Designing a nanobody against a cyanobacterial DUF6972 protein

The target, a DUF6972 domain-containing protein from Cyanophyceae (possibly one domain of it): MSLENLARNDQRYIDRHLRGTQQMQRELSRTGSADVFVDEAMLRWVEQKLLQNVIFTGRVRGADQYGYLFNDVIGYRIDLKGSEIPLCYGELKIKDGRYHAIPRTKASY

The starting nanobody: DVQLQESGGGLVQAGGSLRLSCAASGSISSLFSMGWWRQAPGKEREFVARIFNDGSTYLADSVKGRFTISIDSAENTLALQMNRLKPEDTAVYYCFASRGKQYWGQGTQVTVSS

Predicted structure:
């Protein structure tokens, strides 16, 4: 699969994975946890690495996902108590010609 | 373990320039990334710049076009060149590095007078 003609997703999907945003807080309240990158620089860097290193994770619920286990902490899972678990797996979610990066503990598929 | 020591802070007039350095114990080529965060009085710590081991750099929007982050491999140091400084750049600047976990320096004060 080729990623060459994809565009970044709407900012609300990206903000969900950045600490302190309204979108992050909504996700935390809705599901009990939020997965965030350590900062926006890490988000951008992981995003570009995943685009370059096309590691296909397969279609999940009508979307293609590409993932890679990075050799360092790229993000954290925050729970309602404020506890944080380090995340090292990055995944590029692709739907309707748009993509955004998500930090995870491991492949979602 | 990585130990980090900042230097180069000080007092400068608005519009001026300043160069921060961060010395690291051990080879910085073994680190995943290095960078700078800053904290102004009464504010949360904020991201300034980050450089990854592949040479990629990222800067906060508030400093793009004014600040440059770089590594001097010969000196084993991280640098932050700060140009066209503004009073709102006044803060303690912290060097950080990552390799499995994050390491932080003690900070260096930058004060920009109007």

The site on the target has a helical part, with Ala41, Met42, Arg44, Trp45 and Lys49. It also takes in the loop residues Val38, Asp39, Phe70, Asp72 and Val73, and the strand residues Ile74, Tyr76 and Pro86. Both chains are numbered sequentially, so nanobody positions do not follow a standard antibody scheme.

At the start, the binder's CDR2 faces the helix through Phe52, Asp54 and Tyr58, while its Arg50 and framework Phe47 meet the target's Asp39 and Ala41. Phe32 in CDR1 lies against the target's Met42, Trp45 and Asp72, and CDR3 hydrogen-bonds to that same Asp72.

Every structure and outcome here comes from a computer model's reading of the interface, and none from a laboratory measurement. Each mutant is made from, and compared with, the best design so far, called the reference. Mutations are always in the binder.

Mutant 1. What happens when Phe52Trp and Ser56Gly in CDR2 are combined with Gln102Trp in CDR3? Prediction: The combination is very harmful, and the starting design remains the reference. The binder's Phe52 sits against the target's Ala41, Met42 and Trp45, whereas Ser56 only grazes the target's Trp45 and Gln102 its Val38. The mutant cannot be placed reliably on the target. A larger ring at 52 may crowd the helix, but the three mutations cannot be judged separately.

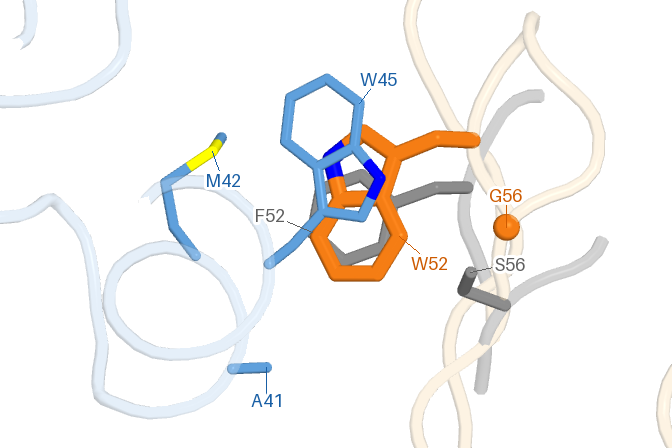
Phe52Trp and Ser56Gly beside the target's Ala41, Met42 and Trp45, with old side chains in gray, new ones in orange and target residues in blue. Dashes in these pictures mark polar contacts in a single prediction; the text counts only contacts that most of the models share.

Mutant 2. How does the CDR2 mutation Ser56Asn fare? Prediction: It is harmless but brings no gain, so it is not kept. Asparagine, like serine, only brushes the target's Trp45. One small polar side chain seems to serve as well as another at this edge of the interface.

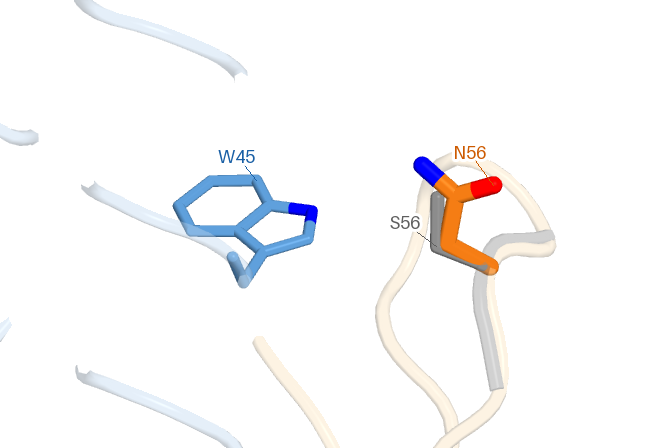
Ser56Asn next to the target's Trp45.

Mutant 3. What does Ser98Ile do in CDR3? Prediction: This mutation is harmful and is set aside. In the reference, Ser98 hydrogen-bonds to the target's Asp72, and the mutant has no dependable binding position. Isoleucine has no hydroxyl to offer a carboxylate, and with the surrounding loops as they stand, its extra bulk apparently does not make up for that.

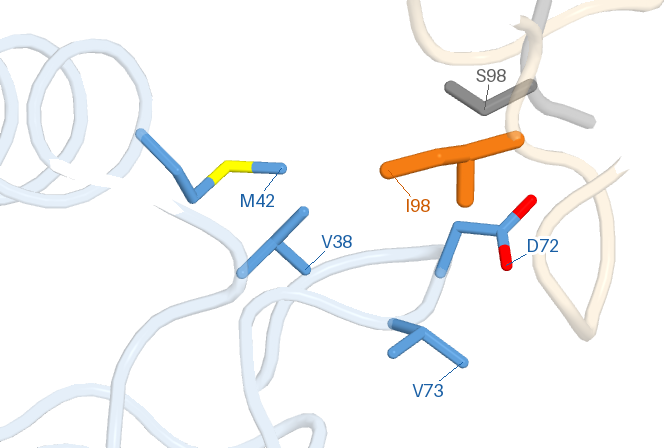
Ser98Ile with the target's Val38, Met42, Asp72 and Val73.

Mutant 4. What is the effect of Tyr58Ser in CDR2? Prediction: The effect is very harmful, and the reference stays. The binder's tyrosine lies across Ala41, Arg44 and Trp45 of the target helix. With serine there, the way the proteins meet becomes uncertain. Serine keeps a hydroxyl but loses the ring, which suggests that the broad aromatic surface is what counts.

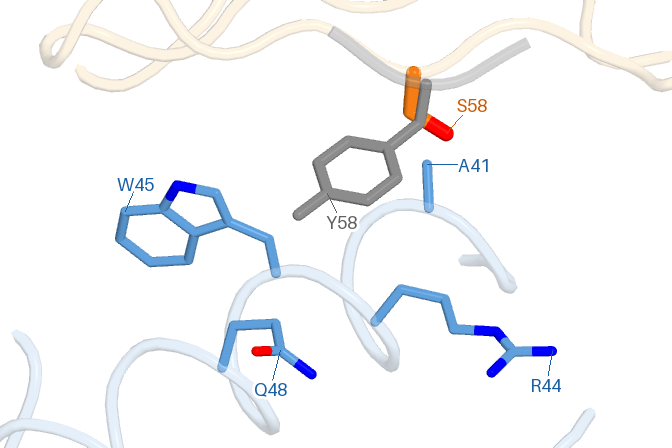
Tyr58Ser facing the target's Ala41, Arg44, Trp45 and Gln48.

Mutant 5. And Tyr58Asp, at the same position? Prediction: This too is very harmful, and Tyr58 is retained. Aspartate could in principle pair with the target's Arg44, but no convincing complex emerges. A short, charged side chain is probably a poor cover for the target's nonpolar Ala41 and Trp45.

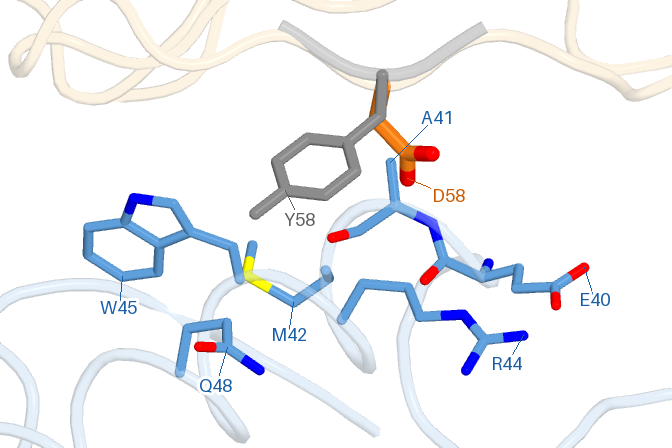
Tyr58Asp laid onto the earlier design's pose, near the target's Glu40, Ala41, Arg44 and Trp45.

Mutant 6. How does Ser56Val in CDR2 compare with the reference? Prediction: The swap is harmless, with no real advantage, and is not carried forward. Valine rests more fully on the target's Trp45 than serine does, and the binder's Tyr58 gains a hydrogen bond to the backbone of that tryptophan. Added contacts, then, do not always make a better design.

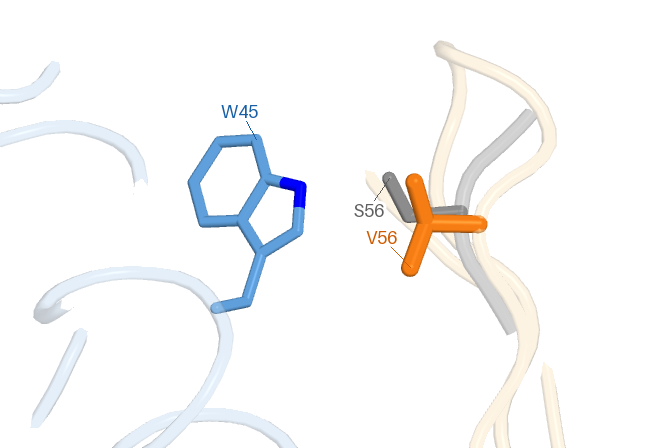
Ser56Val next to the target's Trp45.

Mutant 7. What follows from Phe32Met in CDR1, Asp54Gln in CDR2 and Arg99Lys in CDR3? Prediction: Together they are very harmful, and none is kept. In the reference, Phe32 contacts the target's Met42, Trp45 and Asp72, and Arg99 just reaches Asp72. The binder's Asp54 hydrogen-bonds to the target's Trp45 and forms a salt bridge with its Lys49. The mutant finds no settled position. Neutral glutamine cannot keep the salt bridge, which is one plausible cause, though the other mutations may share the blame.

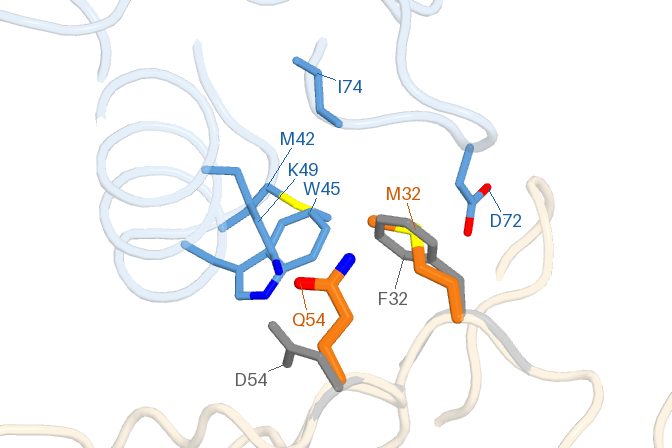
Phe32Met and Asp54Gln laid onto the earlier design's pose, with the target's Met42, Trp45, Lys49 and Asp72.

Mutant 8. What about Phe32Leu in CDR1 with Ser98Ile and Gly100Ser in CDR3? Prediction: The set is helpful, and this mutant becomes the reference. Leu32 keeps the phenylalanine's contacts with the target's Met42, Trp45 and Asp72, and its backbone hydrogen-bonds to Asp72. Ile98 trades serine's hydrogen bond for nonpolar contact with the target's Val38 and Val73. Ser100 loses glycine's backbone bond to Asp72 and only skims the target's Asp72, Val73 and Pro86. Meanwhile, the binder's Arg99 gains a backbone-to-backbone hydrogen bond with Val73. Since Ser98Ile alone is harmful, context matters: the smaller leucine may leave room for isoleucine, or Ser100 may reshape the loop.

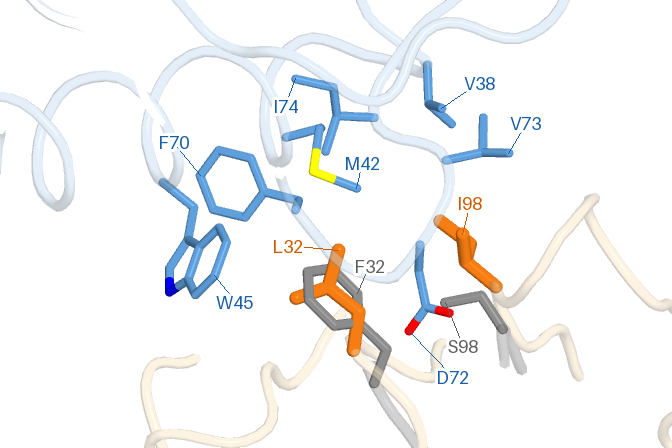
Phe32Leu and Ser98Ile among the target's Val38, Met42, Trp45, Phe70, Asp72 and Val73.

Mutant 9. What does Tyr58Pro in CDR2 do to this reference? Prediction: Proline is harmful here, so tyrosine stays. The tyrosine's contact with the target's Ala41, Arg44 and Trp45 shrinks to a slight touch on Ala41. Like serine and aspartate, proline seems too small to span this face of the helix, and it also constrains the backbone.

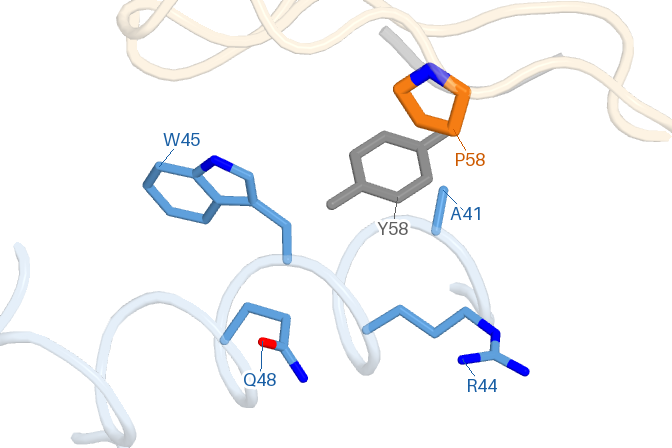
Tyr58Pro facing the target's Ala41, Arg44, Trp45 and Gln48.

Mutant 10. How do Arg50Gln in CDR2 and Ser100Thr in CDR3 fare together? Prediction: The pair is very harmful and is dropped. The binder's Arg50 forms a salt bridge with the target's Asp39 and leans on Ala41, while Ser100 makes only marginal contact. The mutant's placement is unreliable. Loss of the positive charge opposite Asp39 is the likelier cause, but neither mutation is tested alone.

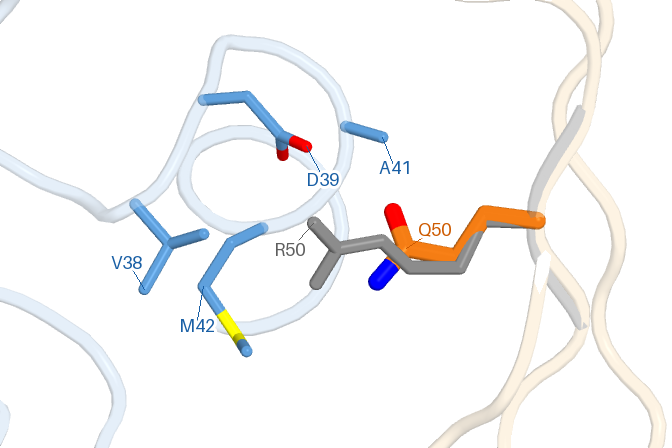
Arg50Gln laid onto the earlier design's pose, near the target's Val38, Asp39, Ala41 and Met42.

Mutant 11. What comes of Ser33Gly in CDR1 with Arg99Gln in CDR3? Prediction: The result is very harmful, leaving the reference unchanged. Ser33 lightly touches the target's Met42. In this reference, Arg99 has a salt bridge to the target's Asp72 as well as its backbone bond to Val73. No trustworthy complex is found for the mutant. Glutamine gives up the charge and glycine may loosen CDR1, so either could contribute.

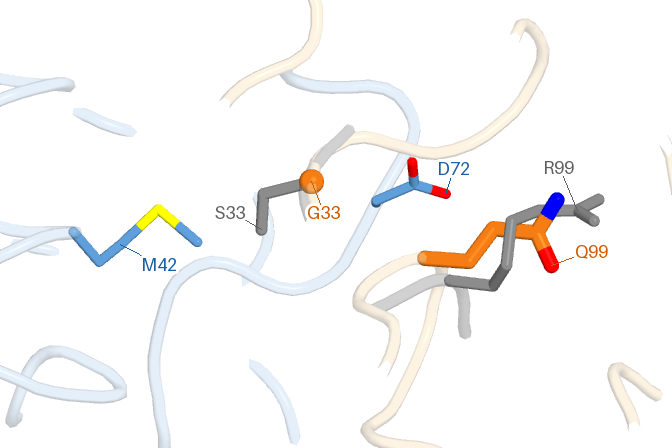
Arg99Gln and Ser33Gly laid onto the earlier design's pose, with the target's Met42 and Asp72.

Mutant 12. What if Phe52Trp in CDR2 is paired with Arg99Ser in CDR3? Prediction: This pairing is very harmful and is not adopted. It alters both the ring that meets the target's Ala41, Met42 and Trp45 and the charge that meets its Asp72, and the binder no longer docks in a clear way. The outcome agrees with mutants 1 and 11, without showing which mutation costs more.

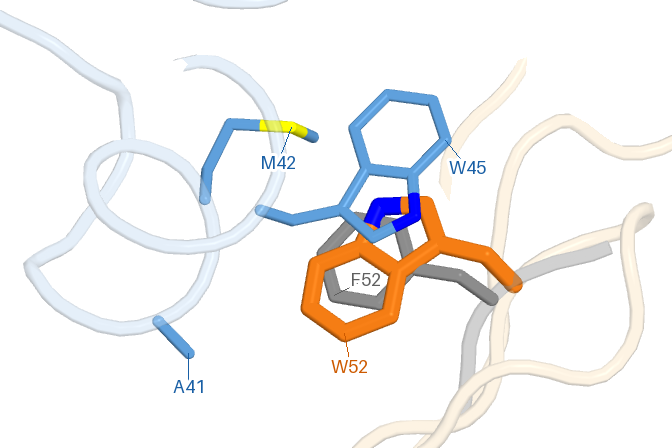
Phe52Trp beside the target's Ala41, Met42 and Trp45.

Mutant 13. What is the effect of Ser30Pro in CDR1? Prediction: It is harmful, and serine is retained. Both residues make only the faintest contact with the target's Asp72, so the contacts do not explain the result. Proline may restrict the shape of the loop that carries the binder's Leu32.

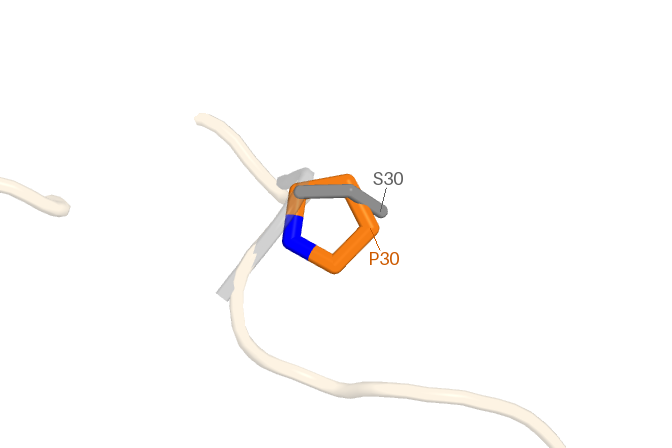
Ser30Pro, with no target residue close enough to be drawn.

Mutant 14. How does Ser56Asn in CDR2 fare alongside Gln102Glu in CDR3? Prediction: The two are helpful together and both pass into a new reference. Asn56 grazes the target's Trp45, just as serine does. Gln102 is only loosely in touch with the target's Val38 and Tyr76, whereas Glu102 lies against Tyr76 and hydrogen-bonds to it. A carboxylate is a good acceptor for a tyrosine hydroxyl. Because Ser56Asn alone makes no difference in the starting design, Gln102Glu is the more likely source of the gain.

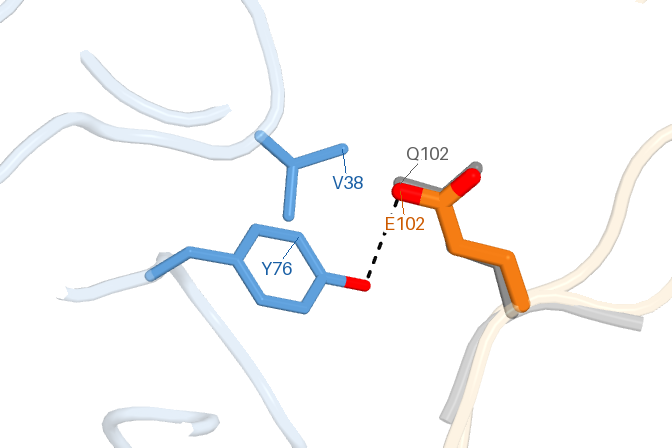
Gln102Glu with the target's Val38 and Tyr76.

Mutant 15. What does Asp54Ala do in CDR2? Prediction: The mutation is harmful, so Asp54 stays. Aspartate lies against the target's Trp45 and Lys49, with a hydrogen bond to the first and a salt bridge to the second. Alanine keeps no steady contact. The binder's Phe47, Asn56 and Phe96 gain contact with the target's Asp39, Trp45 and Val38, respectively, but this apparently cannot replace the polar bonds.

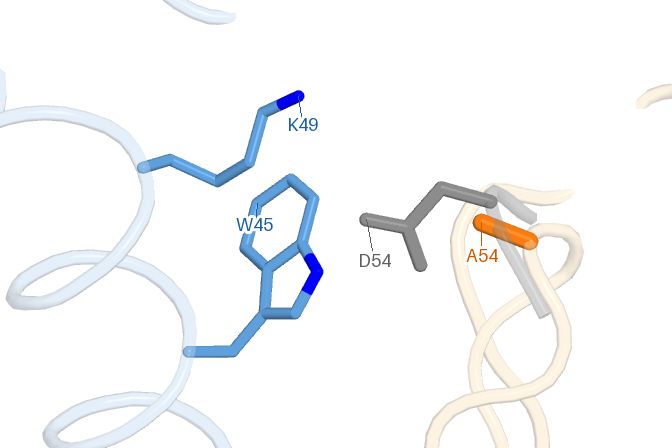
Asp54Ala near the target's Trp45 and Lys49.

Mutant 16. What happens with Phe96Glu in CDR3? Prediction: This mutation is very helpful, and the mutant takes over as the reference. Phe96 scarcely reaches the target's Val38, and Glu96 sits near the target's Asp39, a pairing of like charges that would normally be unfavorable. The local contacts therefore do not explain the gain. Elsewhere, the binder's Leu32 gains contact with the target's Phe70 and regains a backbone hydrogen bond to Asp72, and Phe47 settles against Asp39. Glu102 loses its hydrogen bond to the target's Tyr76. Removing the bulky ring may let the binder seat itself better overall.

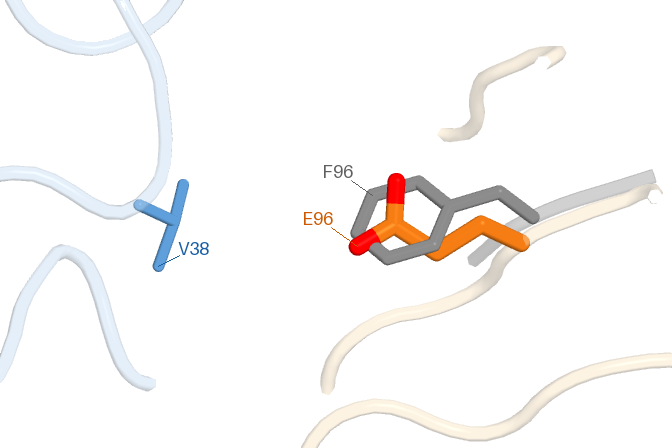
Phe96Glu next to the target's Val38.

Mutant 17. How does the CDR2 mutation Phe52Leu fare? Prediction: Leucine is very harmful here and is not kept. Phenylalanine contacts the target's Ala41, Met42 and Trp45, and without it the binding position becomes doubtful. Leucine is also hydrophobic, so the size and flat shape of the ring appear to matter. Both mutants carrying the larger tryptophan also fare badly, although they include other mutations.

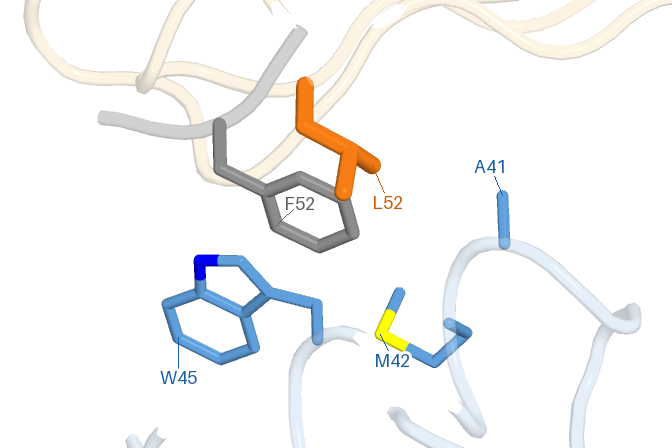
Phe52Leu beside the target's Ala41, Met42 and Trp45.

Mutant 18. What about Phe52Leu together with Asn56Asp, both in CDR2? Prediction: The double mutant is very harmful, and the reference stands. Again there is no reliable placement. The binder's Asn56 has only slight contact with the target's Trp45, and an acid there does not make up for the missing ring. Phe52Leu alone is enough to account for the outcome.

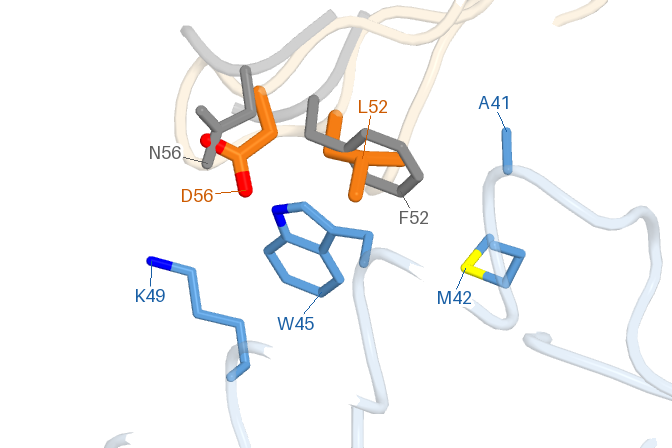
Phe52Leu and Asn56Asp laid onto the earlier design's pose, with the target's Ala41, Met42, Trp45 and Lys49.

The best design overall is mutant 16, which carries Phe32Leu, Ser56Asn, Phe96Glu, Ser98Ile, Gly100Ser and Gln102Glu. It is predicted to be far better than the start, and its interface is modelled with confidence.

Its sequence: DVQLQESGGGLVQAGGSLRLSCAASGSISSLLSMGWWRQAPGKEREFVARIFNDGNTYLADSVKGRFTISIDSAENTLALQMNRLKPEDTAVYYCEAIRSKEYWGQGTQVTVSS

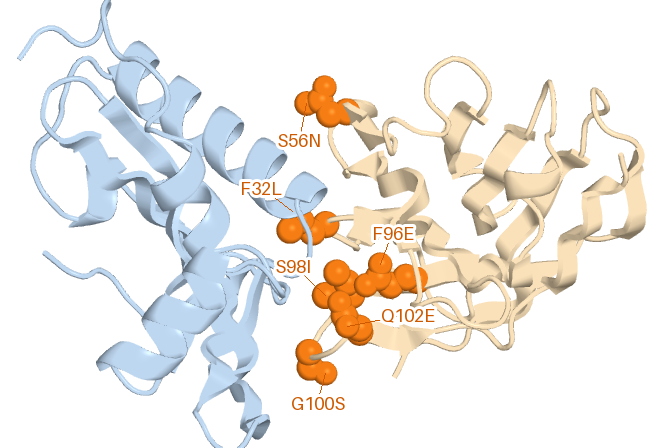
The whole final complex, with the target in pale blue, the binder in pale orange and the side chains that differ from the start as orange spheres.

What does this target want from a binder? Along its helix, the predictions favor aromatic cover: Phe52 over the target's Ala41, Met42 and Trp45, and Tyr58 over its Ala41, Arg44 and Trp45. They also favor complementary charges, with the binder's Asp54 opposite Lys49, Arg50 opposite Asp39 and Arg99 opposite Asp72. The evidence is most direct for Asp54, since the arginines are changed only in combinations. Framework Trp37 and Phe47, never varied, also rest against the target's Asp39.

At the target's loops, the predictions favor the binder's Leu32, Ile98 and Ser100 as a set, which brings aliphatic side chains to the target's Met42, Phe70, Val38 and Val73. They strongly prefer glutamate to phenylalanine at binder position 96, for reasons that remain unclear, and probably favor glutamate at 102, beside the target's Tyr76. Position 56 tolerates serine, asparagine or valine.

The changes they disfavor are replacing the ring at 52 or 58 with a smaller side chain, removing the charge at 54, placing proline at 30, and introducing Ile98 on its own. Tryptophan at 52 and neutral residues at 50 or 99 appear only in harmful combinations and deserve caution.